# Minibinder contacts with a Phytohabitans DUF3558 protein

A methionine, with its flexible, greasy side chain, sits on a loop beside a run of small strand residues in the target, a DUF3558 domain-containing protein from Phytohabitans. All structures and binding outcomes here are computational predictions, and none comes from an assay.

Target sequence: MCQLLDYVLIERIVGVKFDVAAAQKVDKTYTCAVQSMGAPRPDILLSVTVTTADAEVFQEELIPEGGAAVKGLGKAAYRQIRGAGGSAGPGVEVGWLTADARLIVLRYTFAAGQPRSAADALAPKLVELAKEINQTSV

Starting binder, 85 residues: NNYRMSEKQRKIAILAAEKMLEFLADTPSNQDVELEIRLTKDGREYVGEFERYPDGSFEGTFSADSKEEADAVIAAVKKALKALQ

Predicted starting complex, target first:
């Protein structure tokens, strides 16, 4: 399940080493998270949901507030900078609709205390990671 | 032979429990949940597969050479989950 989140690929693109992966399946959604041992943040979360949504439904209903369109990723895609909250710092989310009827969400969450500018700087790298994940197909 | 859990196996069990708690905090307790935990350390991979049933009980397997070793890791995961709650 977490094979789409290759540790070497993540380190190369994002610059962070991870060594723990956990996956769960609930209903039609598979979720994978990676983190470093003993540290819940930063982490990367990837969810894959089988969907009947097409690009129009995605663009009209599934893009979160503040999401910006991303070109060249699946049938439709967005990226969003997420603010800090609770025990977590800011984050970056990339969501997209694949050619084979899957909704994929990729999220990087910084540790508490990290500035929003760190998320801004990460965003293009997370889009790059999303494109690599999409090329290997789910 | 008495099996003693290695420090690596103990760390894996605790980490699995911590990660399960993070996932389960966002999941209704009345749903069936399949979990896989995979740790890569020093080029070696440790894999646990678990299921939480709607009644809150857990069953699982761990990649080990014997049933006794797997059962010990699973028991350690259950113990760690209780300690983290």
């Amino acid at each position: 399940m977490c094979q789409l989140l290759d540790y070497v690929l993540i380190e190369r693109i994002v610059g962070v080493k991870f060594d723990v992966a956990a996956a769960q399946k609930v209903d039609k959604t598979y979720t994978c998270a990676v983190q470093s041992m003993g540290a819940p943040r930063p982490d990367i979360l990837l969810s894959v949901t089988v969907t009947t949504a097409d690009a129009e439904v995605f663009q009209e209903e599934l893009i979160p507030e503040g999401g910006a369109a991303v070109k060249g990723l699946g049938k439709a895609a967005y990226r969003q900078i997420r603010g800090a909250g609770g025990s977590a710092g800011p984050g970056v989310e990339v969501g997209w609709l694949t050619a084979d009827a899957r909704l994929i969400v990729l999220r990087y969450t910084f540790a508490a205390g990290q500035p929003r500018s760190a998320a801004d700087a990460l965003a293009p790298k997370l889009v790059e990671l999303a494109k690599e994940i999409n090329q290997t197909s789910v | 032979n008495n099996y003693r859990m290695s420090e690596k196996q103990r760390k894996i069990a605790i980490l699995a429990a911590e990660k399960m708690l993070e996932f389960l905090a966002d999941t209704p307790s009345n749903q069936d949940v399949e979990l896989e935990i995979r740790l890569t350390k020093d080029g070696r991979e440790y894999v646990g597969e678990f299921e939480r049933y709607p009644d809150g009980s857990f069953e699982g397997t761990f990649s080990a050479d014997s049933k006794e070793e797997a059962d010990a890791v699973i028991a350690a995961v259950k113990k760690a989950l209780k300690a983290l709650q």

The binder's first strand pairs with the target backbone from Asp19 to Lys25, while its first helix lies against target side chains, including that methionine, Met37. Each design makes replacements in the template, meaning the best binder so far, and is compared with it.

## The first helix and the adjoining loop

The first design combines K19V and V33N. The binder's helical Lys19 packs on target Ala22 and Gln35 and hydrogen-bonds to the latter, while strand residue Val33 touches target Val26. The predicted outcome is a decline in binding. No reliable pose emerges, though valine cannot make the lysine's hydrogen bond.

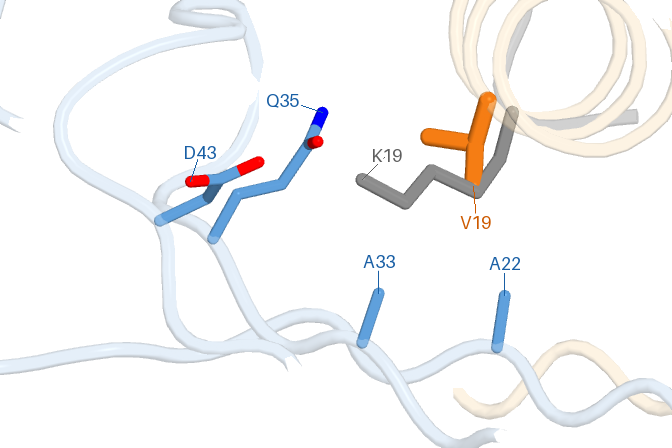
K19V near target Ala22, Ala33, Gln35 and Asp43, with the old side chain gray, the new one orange and target residues blue. In every panel, a dashed line is a polar contact in that particular model; some don't hold up in repeat predictions, and the text doesn't count them.

Next come T27W and V33W, replacing a loop threonine and a strand valine that both rest on target Val26. In the model, the pair hurts binding. The binder cannot be placed with confidence, perhaps because two tryptophans crowd one small patch.

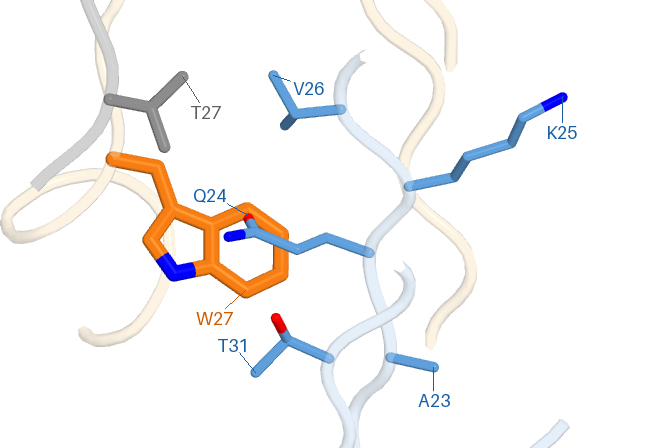
T27W laid onto the earlier pose, near target Gln24, Val26 and Thr31.

After V33T alone, at the same contact with target Val26, the binder is predicted to bind about as before, and the template stays. Threonine keeps the contact, probably because it shares valine's size and branched shape.

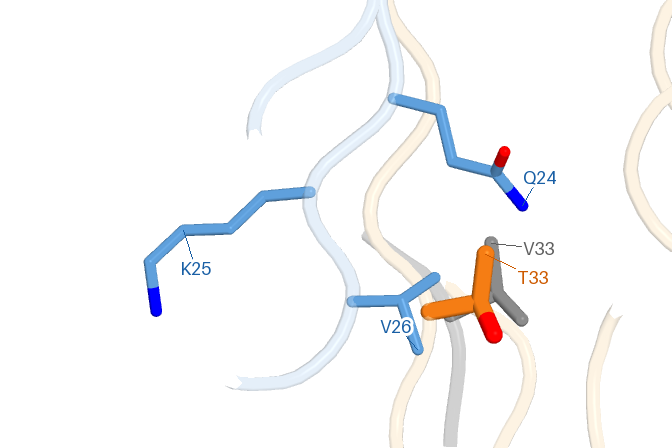
V33T beside target Gln24, Lys25 and Val26.

L15V and F23L both alter the helix, where Leu15 touches target Val20 and Met37, and Phe23 covers target Ala22, Ala23, Gln24 and Ala33. By prediction, they leave the binder holding the target far more tightly, and this design becomes the template. Val15 keeps both partners, and Leu23 packs on target Ala22 and Ala23 and makes a backbone hydrogen bond to Gln24. Binder Lys11 and Ile12 gain contact with target Met37, and Thr27 bonds to target Gln24, although Glu34 loses its backbone pairing. Smaller side chains may let the helix settle closer, but the credit cannot be divided.

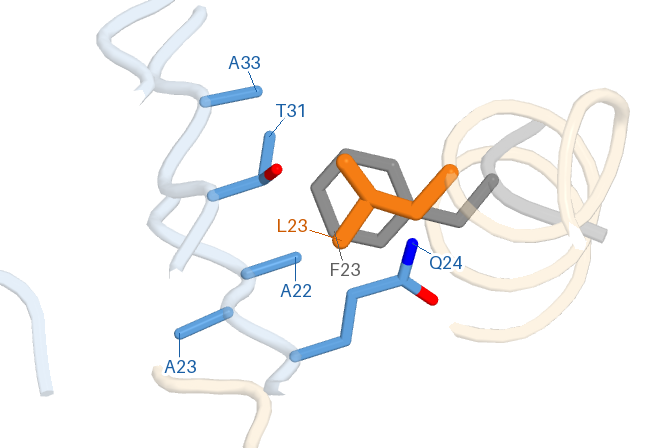
F23L among target Ala22, Ala23, Gln24, Thr31 and Ala33.

K11Y, L23H and I37D replace the binder's Lys11, on target Met37, and Leu23 and Ile37, both on target Ala22. The computed takeaway is that binding deteriorates sharply. There is no dependable pose, and putting polar or charged groups against an alanine is a plausible cause.

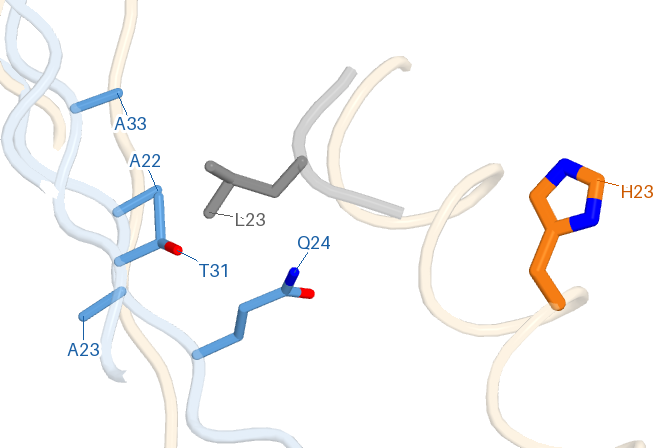
L23H laid onto the earlier pose, near target Ala22, Ala23 and Gln24.

Another design pairs L23A, at the leucine covering target Ala22 and Ala23, with L35M, at a strand leucine on target Gln24. The result is a large predicted decline. Met35 retains its contact, but the binder's Ala23 keeps only the backbone bond, and Thr27 loses its hydrogen bond. Alanine is probably too short to fill the space.

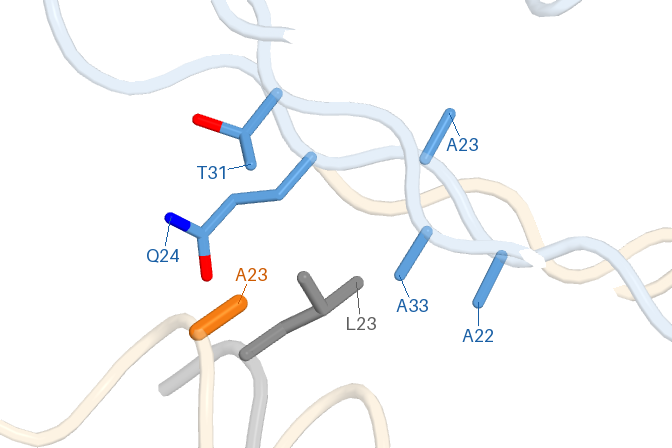
L23A facing target Ala22, Ala23 and Gln24.

## The paired strand and the helix flanks

E22M, T40N and F62M are made together. The binder's helical Glu22 forms a salt bridge with target Arg41 near the like-charged Asp43, Thr40 pairs with the backbone of target Asp19, and Phe62 has no steady target contact. The set badly hurts modelled binding. Met22 only grazes target Ala33, Asn40 keeps the pairing, and Met62 still makes no lasting contact. The lost bridge or disturbed packing within the binder could be responsible.

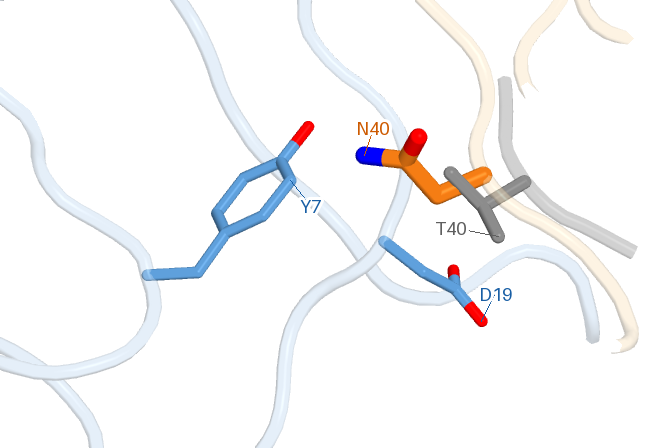
T40N beside target Tyr7 and Asp19.

E22D, L24Y and L39M replace the same glutamate, a helical leucine that brushes target Gln24, and a strand leucine on target Val20 and Met37. Afterwards the binder is expected to bind far more loosely. The pose shifts, and Tyr24 packs on target Val26, Thr29 and Thr31, hydrogen-bonding to the last. However, Asp22 finds no steady partner, and binder positions 11, 15 and 39 all leave target Met37. The new contacts apparently cannot make up for these losses.

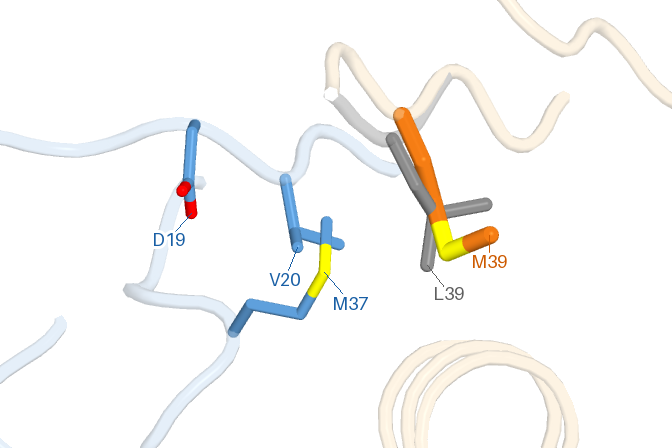
L39M near target Asp19, Val20 and Met37.

E34L and T40H change the strand, where Glu34 skims target Ala23, Gln24 and Lys25, and Thr40 pairs with target Asp19. They leave the binder with a much weaker predicted hold. Leu34 still only skims, while His40 keeps the pairing and adds packing on target Tyr7 and Asp19. Binder Lys11 and Ile12 come off target Met37, which may cost more than the histidine adds.

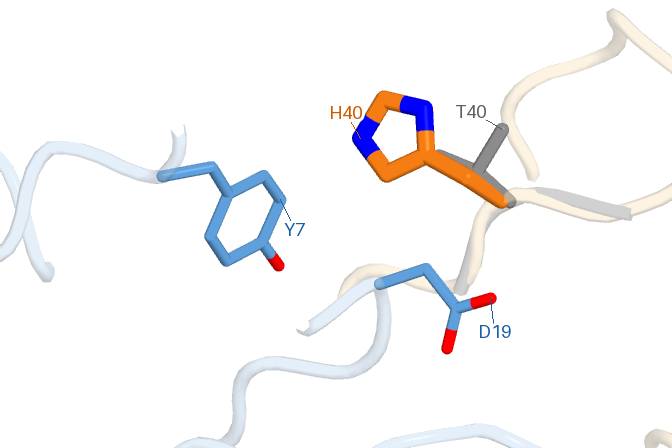
T40H beside target Tyr7 and Asp19.

L24A shortens the leucine that scarcely reaches target Gln24. In the prediction, binding deteriorates greatly. Alanine makes similarly slight contact, and binder Lys41 loses target Met37. The contacts explain little, so the leucine may instead support the binder's own fold.

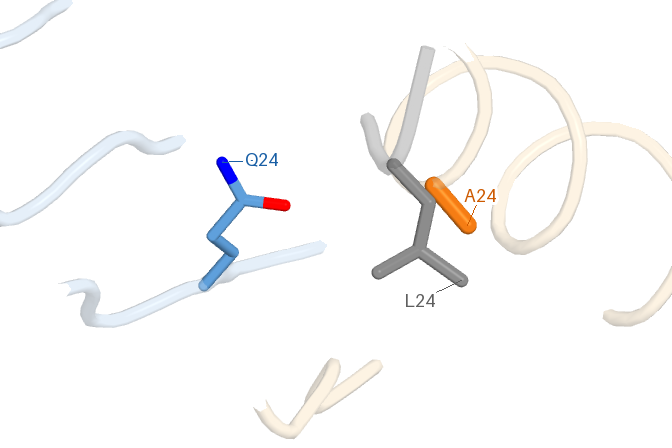
L24A near target Gln24.

K19S replaces a lysine that, in this template, packs on target Ala22, Ala33 and Gln35, hydrogen-bonds to Gln35, and forms a salt bridge with Asp43 near the positive Arg41. The computed outcome is a steep decline. Serine only brushes target Val20, Ala22 and Gln35, suggesting that this position needs a long side chain to reach its polar partners.

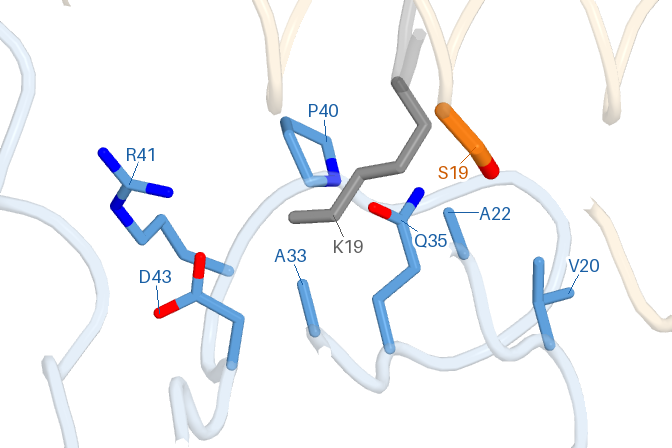
K19S facing target Ala22, Gln35, Arg41 and Asp43.

E22G and F58L replace the glutamate bridging to target Arg41 and a third-strand phenylalanine with no steady target contact. Together they hurt predicted binding severely. Neither new residue holds the target, the pose moves, and binder Lys11 and Val15 leave target Met37. Glycine may loosen the helix, or the smaller residue at 58 may unsettle the fold.

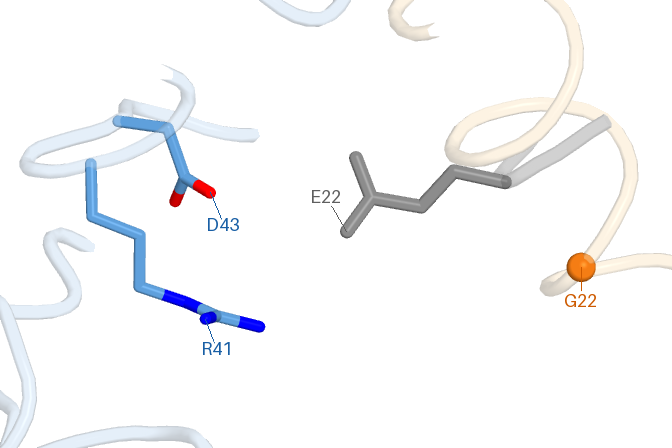
E22G near target Arg41 and Asp43.

## Around the methionine loop and the target's Val26

K41E reverses the charge of a binder strand residue that packs on target Met37. The binder is then predicted to bind tighter, and this design becomes the template. Glutamate packs on the same methionine, so the contacts do not explain the gain.

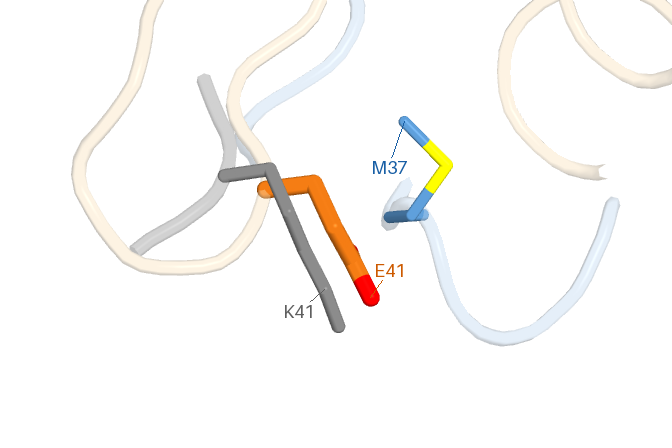
K41E beside target Met37.

L23Q, T40N and E41F replace Leu23, now on target Ala22, Ala23, Gln24 and Thr31, along with the threonine paired to target Asp19 and the glutamate on target Met37. They leave the modelled binder far less tightly bound. Asn40 and Phe41 keep those contacts, but the pose shifts, Gln23 merely grazes target Leu45, and binder Lys11 and Val15 lose target Met37. A polar amide probably suits the alanine patch poorly.

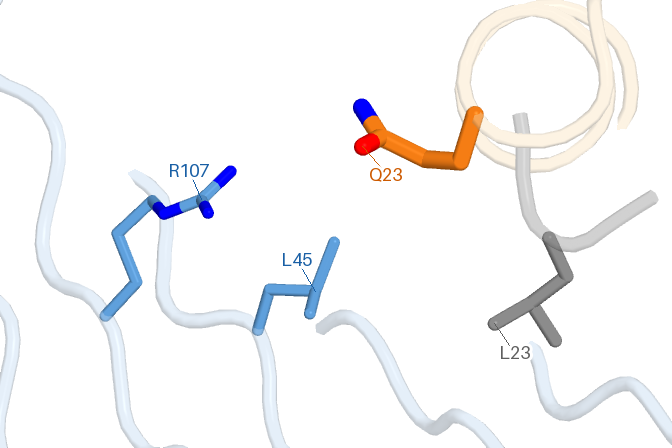
L23Q near target Leu45 and Arg107, with the old binder laid onto the new pose.

L24Q and E41I alter the light touch on target Gln24 and the packing on target Met37. The takeaway is that predicted binding deteriorates markedly. Both contacts persist and offer no explanation, though losing Leu24 may again disturb the fold.

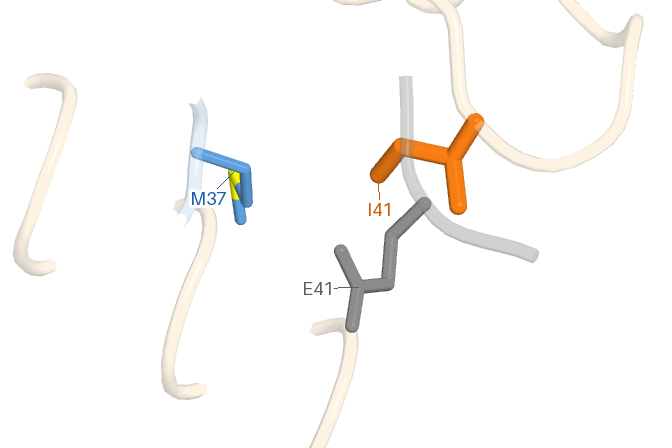
E41I beside target Met37.

L39M and T40N replace the leucine on target Val20 and Met37 and the threonine paired with target Asp19. The expected outcome is a decline. These contacts all survive, so the cause is unclear, although asparagine generally suits a strand less well than threonine.

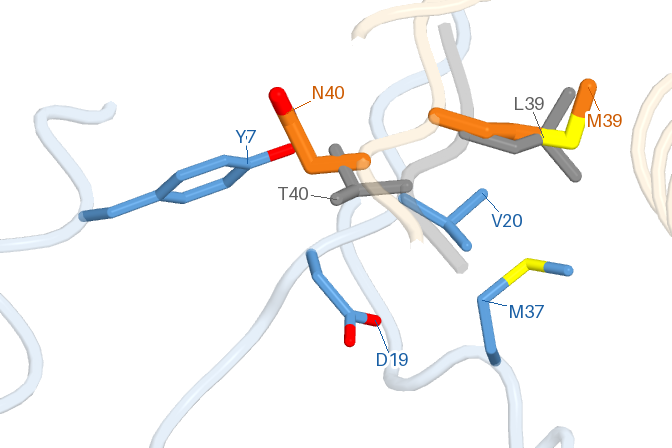
L39M and T40N near target Tyr7, Asp19, Val20 and Met37.

K19R, E22M and Q31K are tried together. Binder Lys19 packs on target Ala33 and bonds with Gln35 and Asp43, Glu22 bridges to target Arg41, and loop residue Gln31 brushes target Val26 and Asp27. The combination helps computed binding and becomes the template. Both old salt bridges go, but Arg19 hydrogen-bonds to target Gln35 and the backbone of Ser36 and Met37, and joins Met22 in packing on target Pro40. Lys31 packs on target Val26 and forms a salt bridge with Asp27. Arginine's multiple donors plausibly suit the loop backbone, but no replacement is isolated, and E22M also appeared in an earlier losing design.

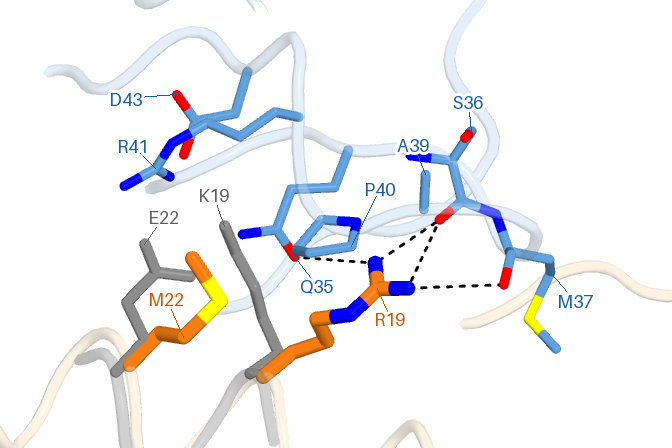
K19R and E22M near target Gln35, Ser36, Met37, Pro40, Arg41 and Asp43.

V33Y enlarges the valine now packing on target Gln24 and Val26. With it, the binder is predicted to bind far more loosely. Tyrosine packs only on Val26, and binder Arg19 trades its backbone bonds to target Ser36 and Met37 for one to Pro40. The ring may be too bulky to preserve the fit.

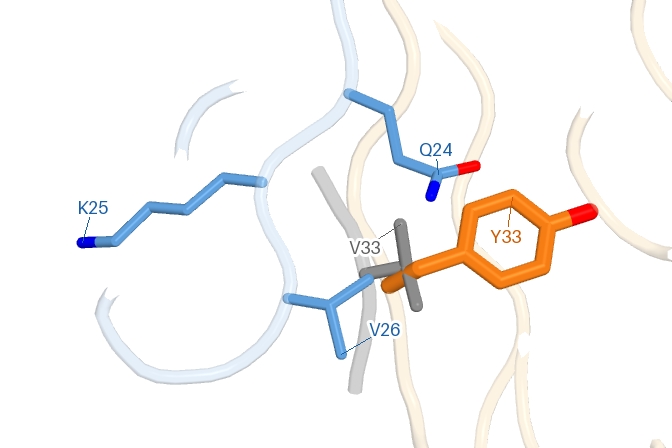
V33Y beside target Gln24, Lys25 and Val26.

## The whole interface

The best design carries L15V, K19R, E22M, F23L, Q31K and K41E. It has a confidently modelled interface and is predicted to bind far better than the starting binder.

Final sequence: NNYRMSEKQRKIAIVAAERMLMLLADTPSNKDVELEIRLTEDGREYVGEFERYPDGSFEGTFSADSKEEADAVIAAVKKALKALQ

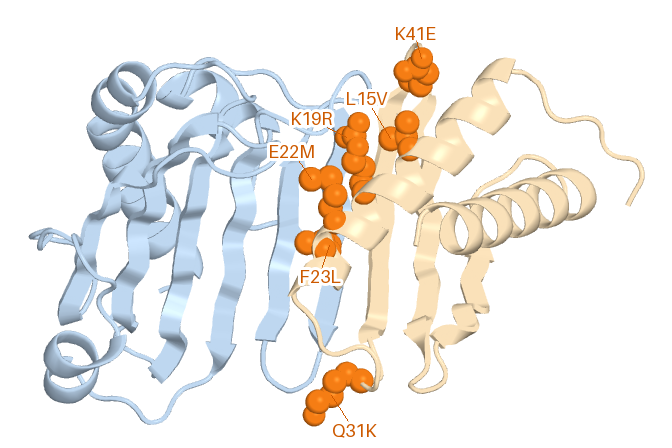
The final complex, with the target pale blue, the binder pale orange and side chains that differ from the start as orange spheres.

The predictions favor a binder whose strand pairs with target Asp19, Ala21, Ala23 and Lys25 through positions 40, 38, 36 and 34. They favor aliphatic side chains at 12, 15 and 39 around target Met37, and leucine at 23 and isoleucine at 37 over the target's alanine patch. Position 19 appears to need a long, basic hydrogen-bond donor facing target Gln35, and position 33 a small, branched residue against target Val26. Glutamate is preferred to lysine at 41, while Met22 on target Pro40 and Lys31 at target Asp27 are supported only in combination with Arg19.

The models argue against short side chains at 19, tiny or polar ones at 23, aromatic rings at 33 and replacing Leu24. They also disfavor designs that gain peripheral contacts while pulling the helix off target Met37.